Mutating a nanobody against a Sphingomonas VapC toxin

The target was a VapC family toxin of a type II toxin-antitoxin system from an unclassified Sphingomonas.

Target sequence: MFYLDASAAVAAIAQEVHSEAMWQWLDEHAVDPILCSGWTGTEVASALSIKVRTGAYSMEDRVVAWNNWRRLRDASLADIAVIPEHFETATRFLDRPDLGLRAGDALHIAIAESGGLRLVTFDTQMADAALQLGVPVEAL

Starting nanobody, numbered sequentially rather than by an antibody scheme: QVQLQESGGGLVQAGGSLRLSCAASGSFIKYGMMGWYRQAPGKQREFVAISLMRGTDYAGSVKGRFTISRDNAKNTVYLQMNSLEPEDTAVYYCNVTYGVKAYWGQGTQVTVSA

Modelled complex:
């Protein structure tokens, strides 16, 4: 079973450098359970907002991308609930400054760890930290 | 540029079946979100069904009666329409979304007689 972070989710719904790899991966795992969380959704919304602010997207482009996310989520992904224990676990991960984790990245790793899920991410720093924490990472 | 060609529309009695096809051109189209919309006279175009890169979604009014499928080798999406009702009468449009760009076919008429 797999868990998507924001970089994977954005690659799935937008045209970015990693998008073709992500689309191929989704096709190859068409029958496998793939999860996201409310945190994934929040970070997708944030990434699309940034694309508008930087001029990469118009407001209309953002609407299309957000609708693509909603359709993908509702038809194709399962949800894992974010619970207080995830924040406690993420805080413990951040006790290791050598990992270079940011709070949002630590939360994704904590969610994946709690579900025994394989992390799907294009963020190499998050991937490296997850492996050091014993959380498996999908090769993309 | 993606080009879309619908076929398979026609006249059918209520309770009957039709299968719509939409052939698409483009080297990257197999990764697109491909779907069907419809527009009855005097109404707004409405969502019918979509085949995502993973999974499918349907409008509530067609769920259980219509089935979308795709053949990536042929760059073709299909809409199997069973148990057709007169309210299904509309022009059916193929749609492909790749990134933020949407591409539309010319439409095919489906008419369901009582």
């Amino acid at each position: 079973m797999f868990y998507l972070d924001a970089s994977a989710a954005v690659a799935a719904i937008a045209q970015e450098v990693h998008s073709e790899a992500m689309w191929q991966w989704l096709d190859e795992h068409a029958v496998d359970p793939i999860l996201c969380s409310g945190w994934t959704g929040t970070e997708v919304a944030s990434a699309l907002s940034i694309k508008v602010r930087t001029g990469a997207y118009s407001m209309e482009d953002r609407v299309v991308a957000w609708n693509n996310w909603r359709r993908l989520r509702d038809a194709s992904l399962a949800d894992i609930a974010v619970i207080p224990e995830h924040f406690e676990t993420a805080t413990r991960f951040l006790d290791r400054p050598d990992l270079g984790l940011r709070a949002g990245d630590a939360l994704h790793i904590a969610i994946a760890e709690s579900g025994g899920l394989r992390l799907v991410t294009f963020d190499t720093q998050m991937a490296d930290a997850a492996l050091q924490l014993g959380v498996p990472v999908e090769a993309l | 540029q993606v080009q879309l060609q619908e076929s398979g529309g026609g006249l059918v009695q209520a309770g009957g079946s039709l299968r719509l096809s939409c052939a698409a051109s483009g080297s990257f189209i197999k990764y697109g979100m491909m779907g069907w919309y419809r527009q009855a006279p005097g109404k707004q175009r409405e969502f019918v069904a979509i085949s995502l890169m993973r999974g499918t979604d349907y409008a509530g009014s067609v769920k259980g009666r219509f089935t979308i499928s795709r053949d990536n080798a042929k760059n073709t999406v299909y809409l199997q329409m069973n148990s057709l009702e007169p309210e299904d009468t509309a022009v059916y449009y193929c749609n492909v979304t790749y990134g933020v760009k949407a591409y539309w076919g010319q439409g095919t008429q489906v008419t369901v007689s009582a």

All structures and outcomes here were computed, so they are plausible predictions that no measurement has checked.

1. The first trial combined Tyr31Arg, Leu52Ile, Arg54Glu and Val100Lys in the starting nanobody. Tyr31 had rested on target Trp23 and Gln24, Leu52 on target Arg71 and Ala75, and Val100 on target Tyr57 and Asp61, while Arg54 hydrogen-bonded to the target backbone at Ala30, Asp32 and Ser76. The variant was predicted to bind worse and had no reliable pose. Glutamate cannot donate those hydrogen bonds, one of several possible causes.

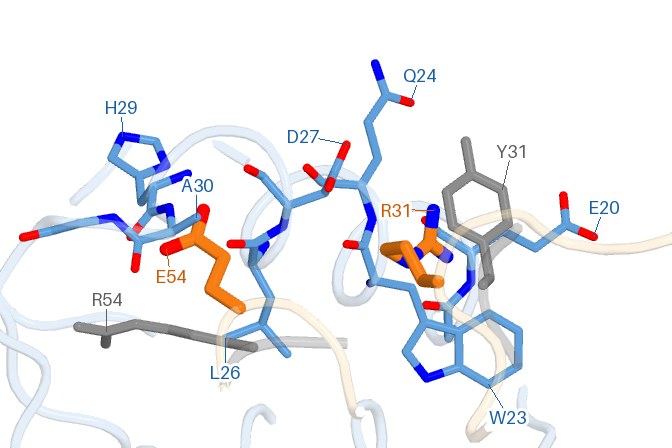
Arg54Glu and Tyr31Arg laid onto the earlier pose, with old side chains gray, new ones orange and target residues, including Trp23, Gln24 and Ala30, blue. Here and below, any dashes link polar atoms that lie close in one sampled model; a bond that most other predictions lack is treated as absent in the text.

2. Tyr31Gln, Met33Asn, Arg54Ser and Val100Lys revisited three of those sites and added Met33, which lay against target Asn68. These mutations were predicted to weaken binding. The nanobody could not be placed with confidence, perhaps because too much nonpolar surface had turned polar.

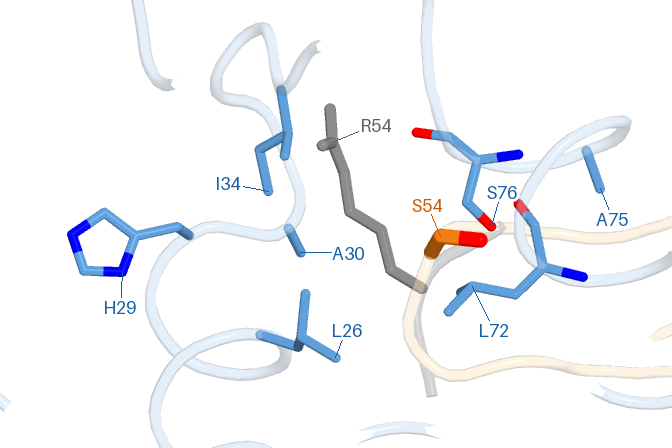
Arg54Ser laid onto the earlier pose, near target Ala30, Ile34 and Ser76.

3. Met33Phe changed only that CDR1 neighbor of target Asn68. It was predicted to be beneficial and gave the new running best. The ring kept the same partner, and probably offered it a broader, more rigid face than methionine had.

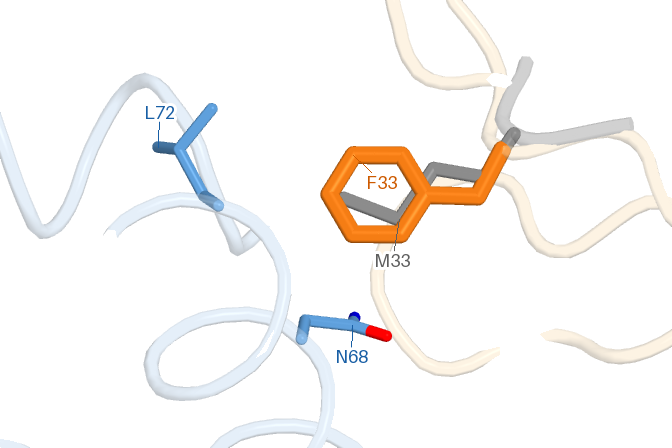
Met33Phe beside target Asn68 and Leu72.

4. Leu52Val shortened a CDR2 side chain then touching target Arg71 and Leu72, and Val100Leu lengthened one in CDR3 that met target Tyr57, Asp61, Val64 and Ala65. The pair was predicted to strengthen binding and was carried forward. Val52 sat on target Ala75, Leu100 reached target Ala14, and binder Phe33 gained target Arg71 and Leu72. The smaller valine may have let that ring settle, though either mutation could have supplied the gain.

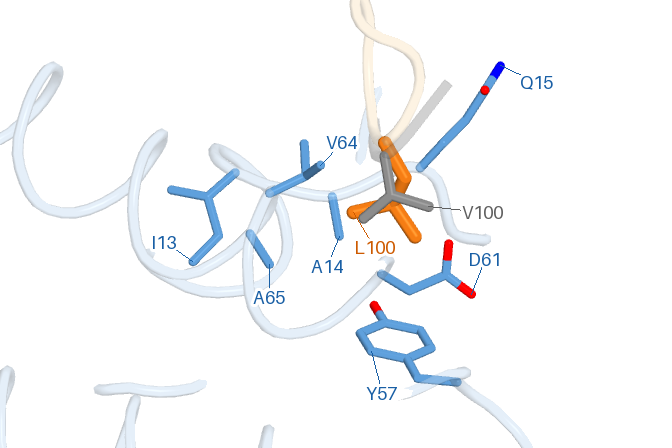
Val100Leu among target Ala14, Tyr57, Asp61 and Ala65.

5. Next came Tyr31Trp, Asp57Met, Tyr98Asn and Leu100Thr. Both tyrosines had touched target Trp23, Asp57 had lain by target Asp74 and Ala75, and Leu100 by target Ala14 and Tyr57. The variant was predicted to bind far more weakly, and no dependable pose emerged. Small polar residues at 98 and 100 plausibly cost CDR3 its hydrophobic packing.

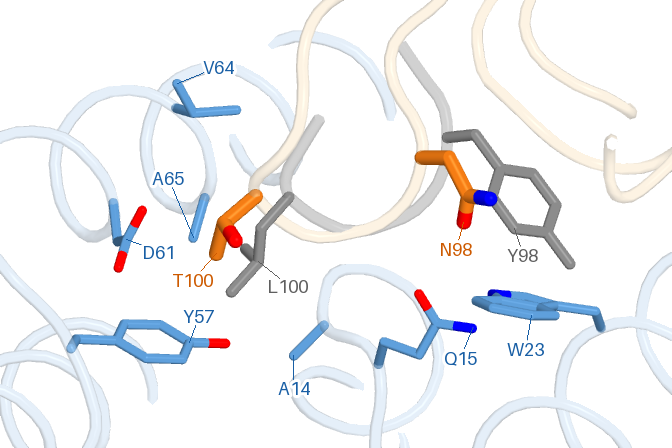
Leu100Thr and Tyr98Asn with target Ala14, Trp23 and Tyr57.

6. Phe33Trp enlarged the ring lying across target Asn68, Arg71 and Leu72. The mutation was predicted to be neutral, so the running best kept phenylalanine. The indole met the same residues, suggesting that the site had room for extra bulk but little use for it.

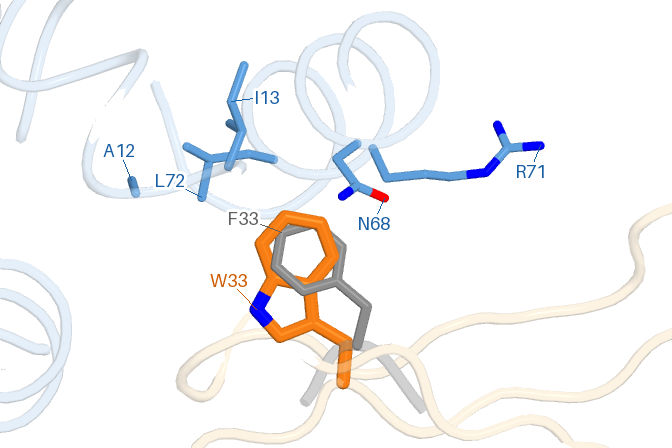
Phe33Trp against target Asn68, Arg71 and Leu72.

7. Val52Tyr put a phenol where valine had touched target Ala75. The result was far inferior by the score. Tyr52 reached target Arg71 as well, but the nanobody shifted and its Phe33 lost target Arg71 and Leu72. A new salt bridge from binder Arg45 to target Glu60 did not compensate. Tyrosine was probably too large for this space.

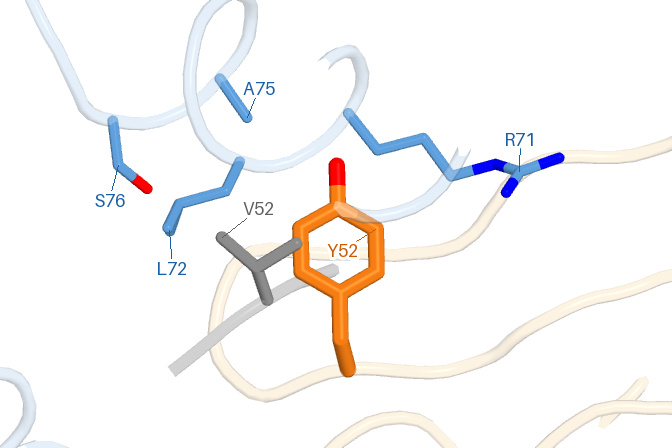
Val52Tyr near target Arg71, Leu72 and Ala75.

8. Phe33Trp returned, over target Asn68, Arg71 and Leu72, together with Arg54Lys. The arginine had hydrogen-bonded to the backbone of target His29, Ala30, Asp32 and Ser76. This variant was predicted to bind more tightly and became the running best. Lys54 touched only target Ala30, Trp33 exchanged target Arg71 for Ile13, and binder Val52 gained target Leu72 and a backbone hydrogen bond to target Ser76. Since tryptophan alone had been neutral, lysine likely made the difference, perhaps by letting CDR2 sit closer.

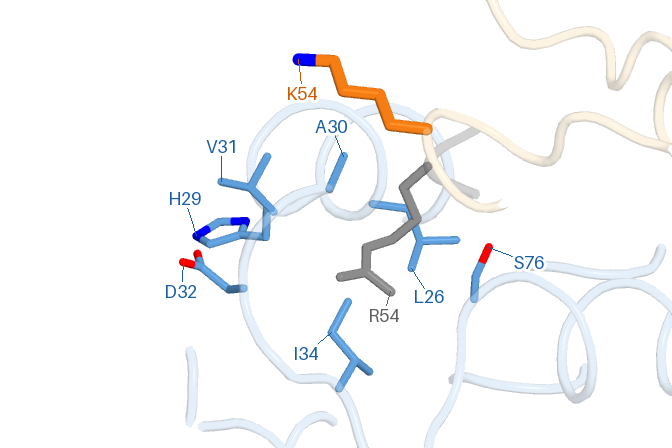
Arg54Lys with target His29, Ala30, Asp32 and Ser76.

9. Ile29Leu altered a CDR1 residue with no lasting target contact, and Met53Ile one that leaned on target Leu26. Together they were predicted to be deleterious. Ile53 added target Trp23 and Asp27, but binder Val52 lost its hold on target Leu72 and Ser76. A β-branched neighbor may have displaced it.

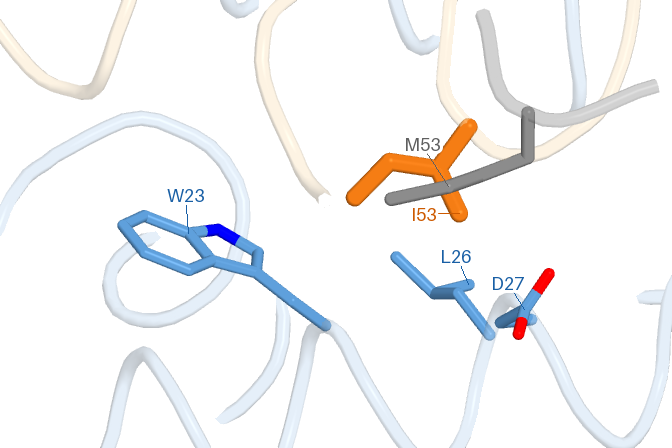
Met53Ile beside target Trp23, Leu26 and Asp27.

10. Met53Ile, at the contact with target Leu26, was then paired with Phe28Asp, at a site with no regular partner on the target. This design was predicted to bind far worse. Binder Ile53 and Val52 behaved as in trial 9. The contacts did not clearly explain the larger drop, though Phe28 may have supported the shape of CDR1.

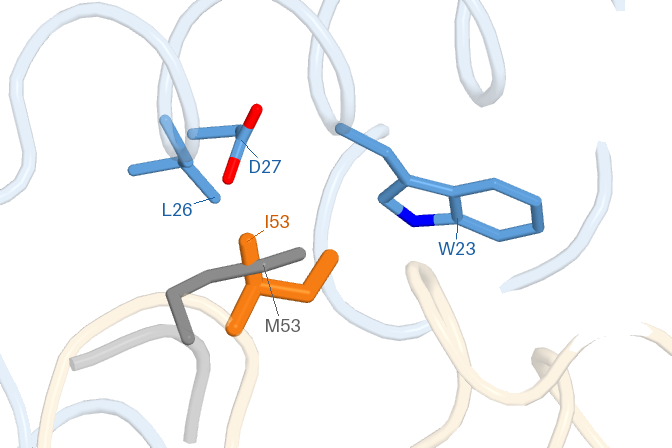
Met53Ile in this variant, with target Trp23, Leu26 and Asp27.

11. Trp33Phe, Ile50Met, Gly55Asn and Ala102Glu came together. Trp33 had touched target Ile13, Asn68 and Leu72, and Ile50 target Arg71; Gly55 only grazed target Ala75 and Ser76, and Ala102 had no consistent contact. The combination was superior by the score and was carried forward. Asn55 hydrogen-bonded to target Ser76 and the backbone of target Ala30. Target Arg71 became enclosed by the binder, with a salt bridge to Glu102, hydrogen bonds to Tyr37 and Asn95, and Phe33, Met50 and Val52 packed around it. Both polar networks plausibly helped, but no mutation was isolated.

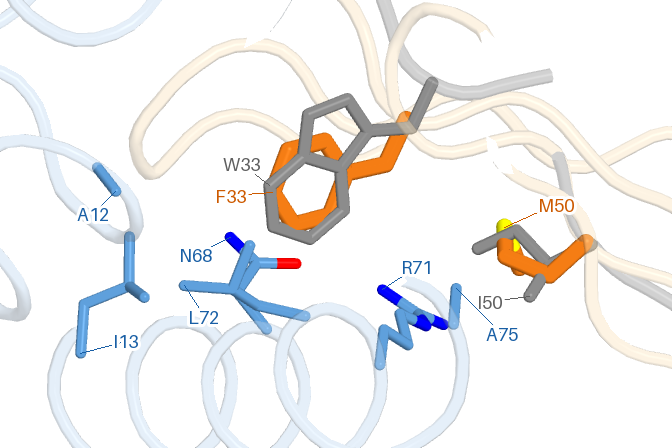
Trp33Phe and Ile50Met around target Asn68, Arg71 and Leu72.

12. Met50Ile, Lys54Arg and Asn55Gly restored starting residues, alongside Tyr98Leu. Met50 had touched target Arg71, Lys54 by now formed a salt bridge with target Asp27, Asn55 linked target Ala30 and Ser76, and Tyr98 met target Trp23. The set was predicted to weaken binding greatly. Ile50 and Leu98 kept those partners and Arg54 bonded to the target backbone, but the hydrogen bonds from binder positions 55 and 95 and the salt bridges from 54 and 102 disappeared. Those polar losses probably dominated.

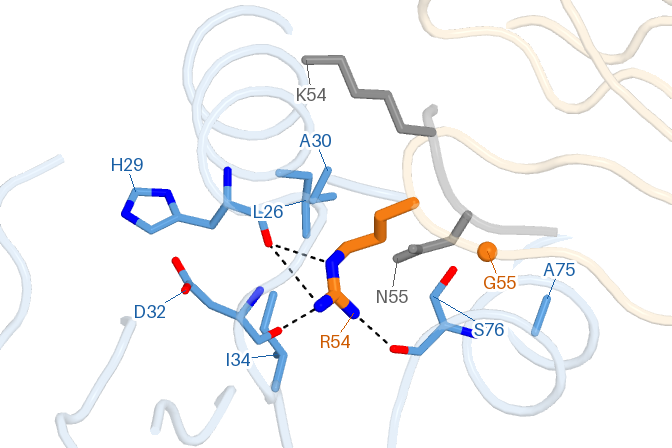
Lys54Arg and Asn55Gly near target His29, Ala30, Asp32 and Ser76.

13. Phe33Trp, Val52Ile, Met53Pro and Lys54Arg followed. Phe33 and Val52 had shared target Arg71 and Leu72, Met53 had covered target Trp23, Leu26 and Asp27, and Lys54 had paired with that aspartate. The variant was predicted to bind much more weakly. Trp33 retained only target Asn68, Pro53 packed only against target Leu26, and the Asp27 salt bridge was gone. Despite new polar contacts, proline and the bulkier side chains may have spoiled the fit.

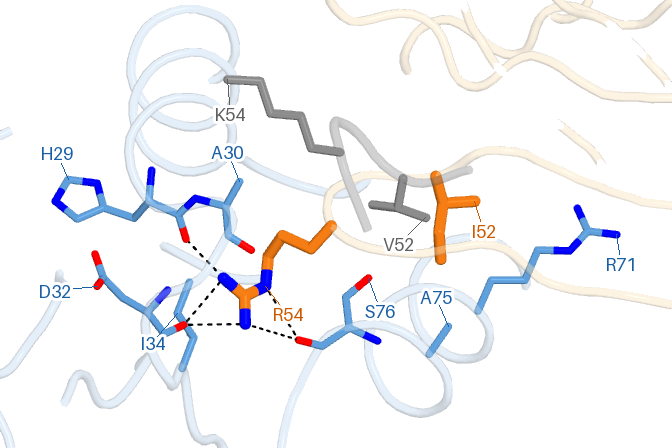
Lys54Arg and Val52Ile with target Ala30, Arg71, Ala75 and Ser76.

14. This trial made Phe33Asn, Lys54Phe, Thr56Ser and Asn95Arg. Phe33 and Asn95 had both engaged target Arg71, Lys54 had paired with target Asp27, and Thr56 had just brushed target Ala75. The mutations were predicted to be strongly deleterious, and the binding mode was left uncertain. Losing the ring and the salt bridge, or placing a positive charge beside Arg71, could each have contributed.

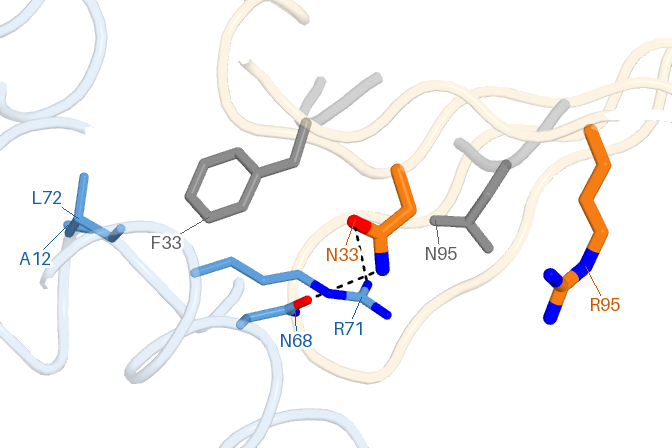
Phe33Asn and Asn95Arg near target Asn68, Arg71 and Leu72.

15. Tyr31Trp, Phe33Met, Lys54His and Asp57Glu were tried together. Tyr31 had spanned target Trp23, Gln24 and Asp27, and Phe33 target Asn68, Arg71 and Leu72; Lys54 faced target Asp27, and Asp57 target Asp74 and Ala75. By the score, the variant was far inferior. Trp31 kept its partners, but Met33 lost Leu72, His54 made a hydrogen bond in place of the salt bridge, and Glu57 lost its packing while staying near the like charge of Asp74. Several modest losses probably added up.

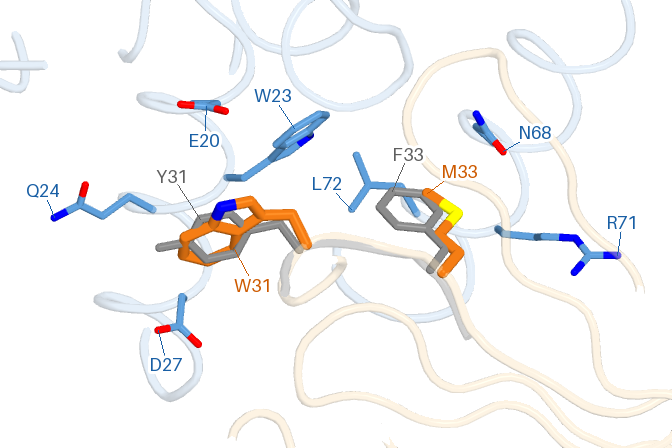
Tyr31Trp and Phe33Met with target Trp23, Gln24, Asn68 and Arg71.

16. Tyr31His alone changed the ring on target Trp23, Gln24 and Asp27. The nanobody was predicted to bind worse. Histidine reached only Trp23, and binder Met53 lost target Leu26, so the smaller, more polar ring seemed to cover too little of this helix.

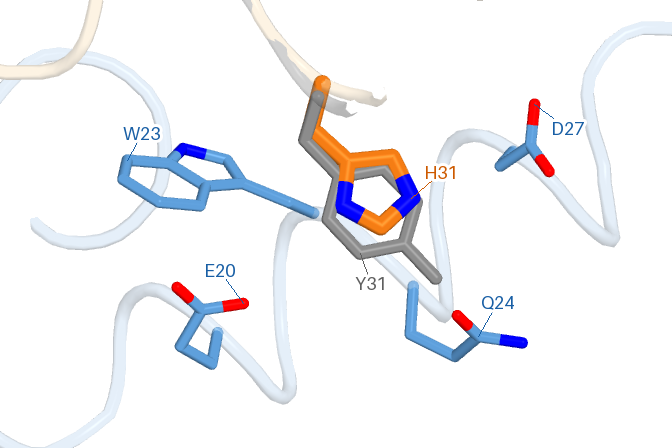
Tyr31His against target Trp23, Gln24 and Asp27.

17. Val52Asn placed an amide where valine had nestled among target Arg71, Leu72 and Ala75. It was predicted to weaken binding severely, and no convincing pose was found. As the side chains are similar in size, the likely cost was burying a polar group on a nonpolar patch.

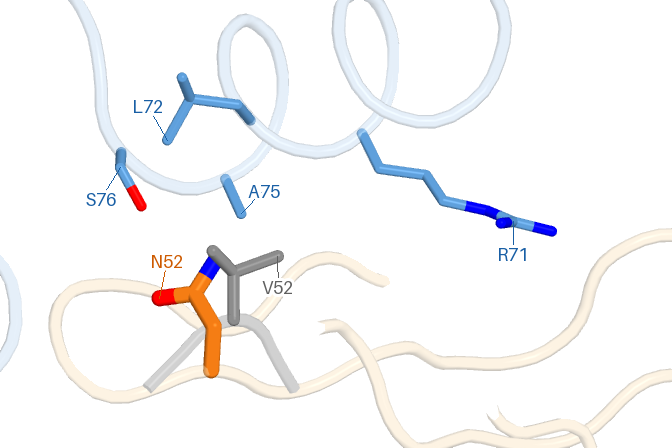
Val52Asn laid onto the earlier pose, among target Arg71, Leu72 and Ala75.

18. Phe33Leu, Thr56Ser, Asp57His and Leu100Phe were combined. Phe33 had covered target Asn68, Arg71 and Leu72, Thr56 and Asp57 had bordered target Ala75, and Leu100 had fitted among target Ala14, Tyr57, Asp61 and Ala65. The variant was predicted to bind far worse and could not be positioned reliably. The missing ring at 33 or crowding at 100 may have been responsible.

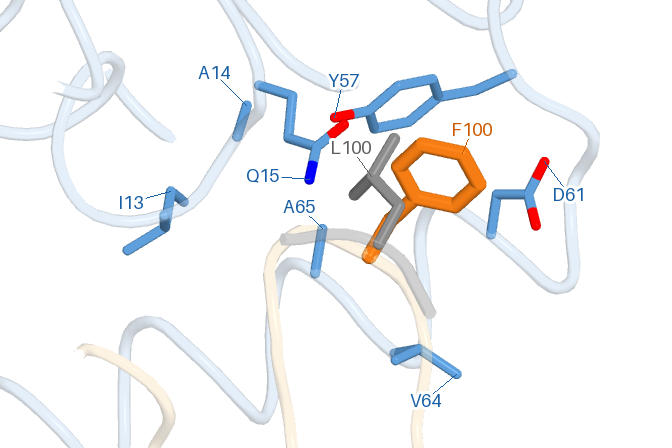
Leu100Phe among target Ala14, Tyr57, Asp61 and Ala65.

The best design overall came from trial 11 and was predicted to bind far better than the starting nanobody. It carried Met33Phe, Ile50Met, Leu52Val, Arg54Lys, Gly55Asn, Val100Leu and Ala102Glu, and its interface was modelled with confidence.

Final sequence: QVQLQESGGGLVQAGGSLRLSCAASGSFIKYGFMGWYRQAPGKQREFVAMSVMKNTDYAGSVKGRFTISRDNAKNTVYLQMNSLEPEDTAVYYCNVTYGLKEYWGQGTQVTVSA

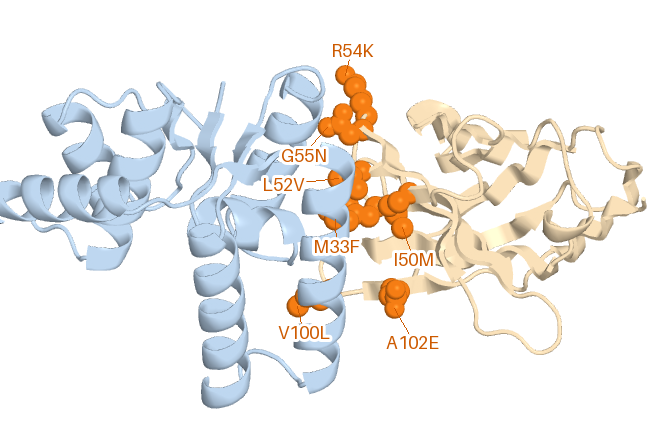
The whole final complex, with the target pale blue, the binder pale orange and side chains that differ from the start as orange spheres.

The predictions favored a binder that packed closely on the target helix running from Asn68 to Ser76, with an aromatic ring at binder position 33 and a small hydrophobic valine at 52. In the best design, binder Met50, Tyr37, Asn95 and Glu102 completed a site suited to both the aliphatic stem and the charged tip of target Arg71. Along target Trp23 to Ala30, the favored binder residues were Tyr31, Tyr98 and a flexible Met53 for packing, Lys54 opposite target Asp27, and Asn55 linking target Ala30 and Ser76. In CDR3, Leu100 reached target Ala14 and Tyr57, and the Gly99 backbone hydrogen-bonded to target Asn68.

The clearest things to avoid, each tested alone, were a bulky or polar residue at binder position 52 and a smaller ring at 31. Combined mutations argued more tentatively against isoleucine or proline at 53, aspartate at 28, polar residues at 33 or 100, and a positive charge facing target Arg71.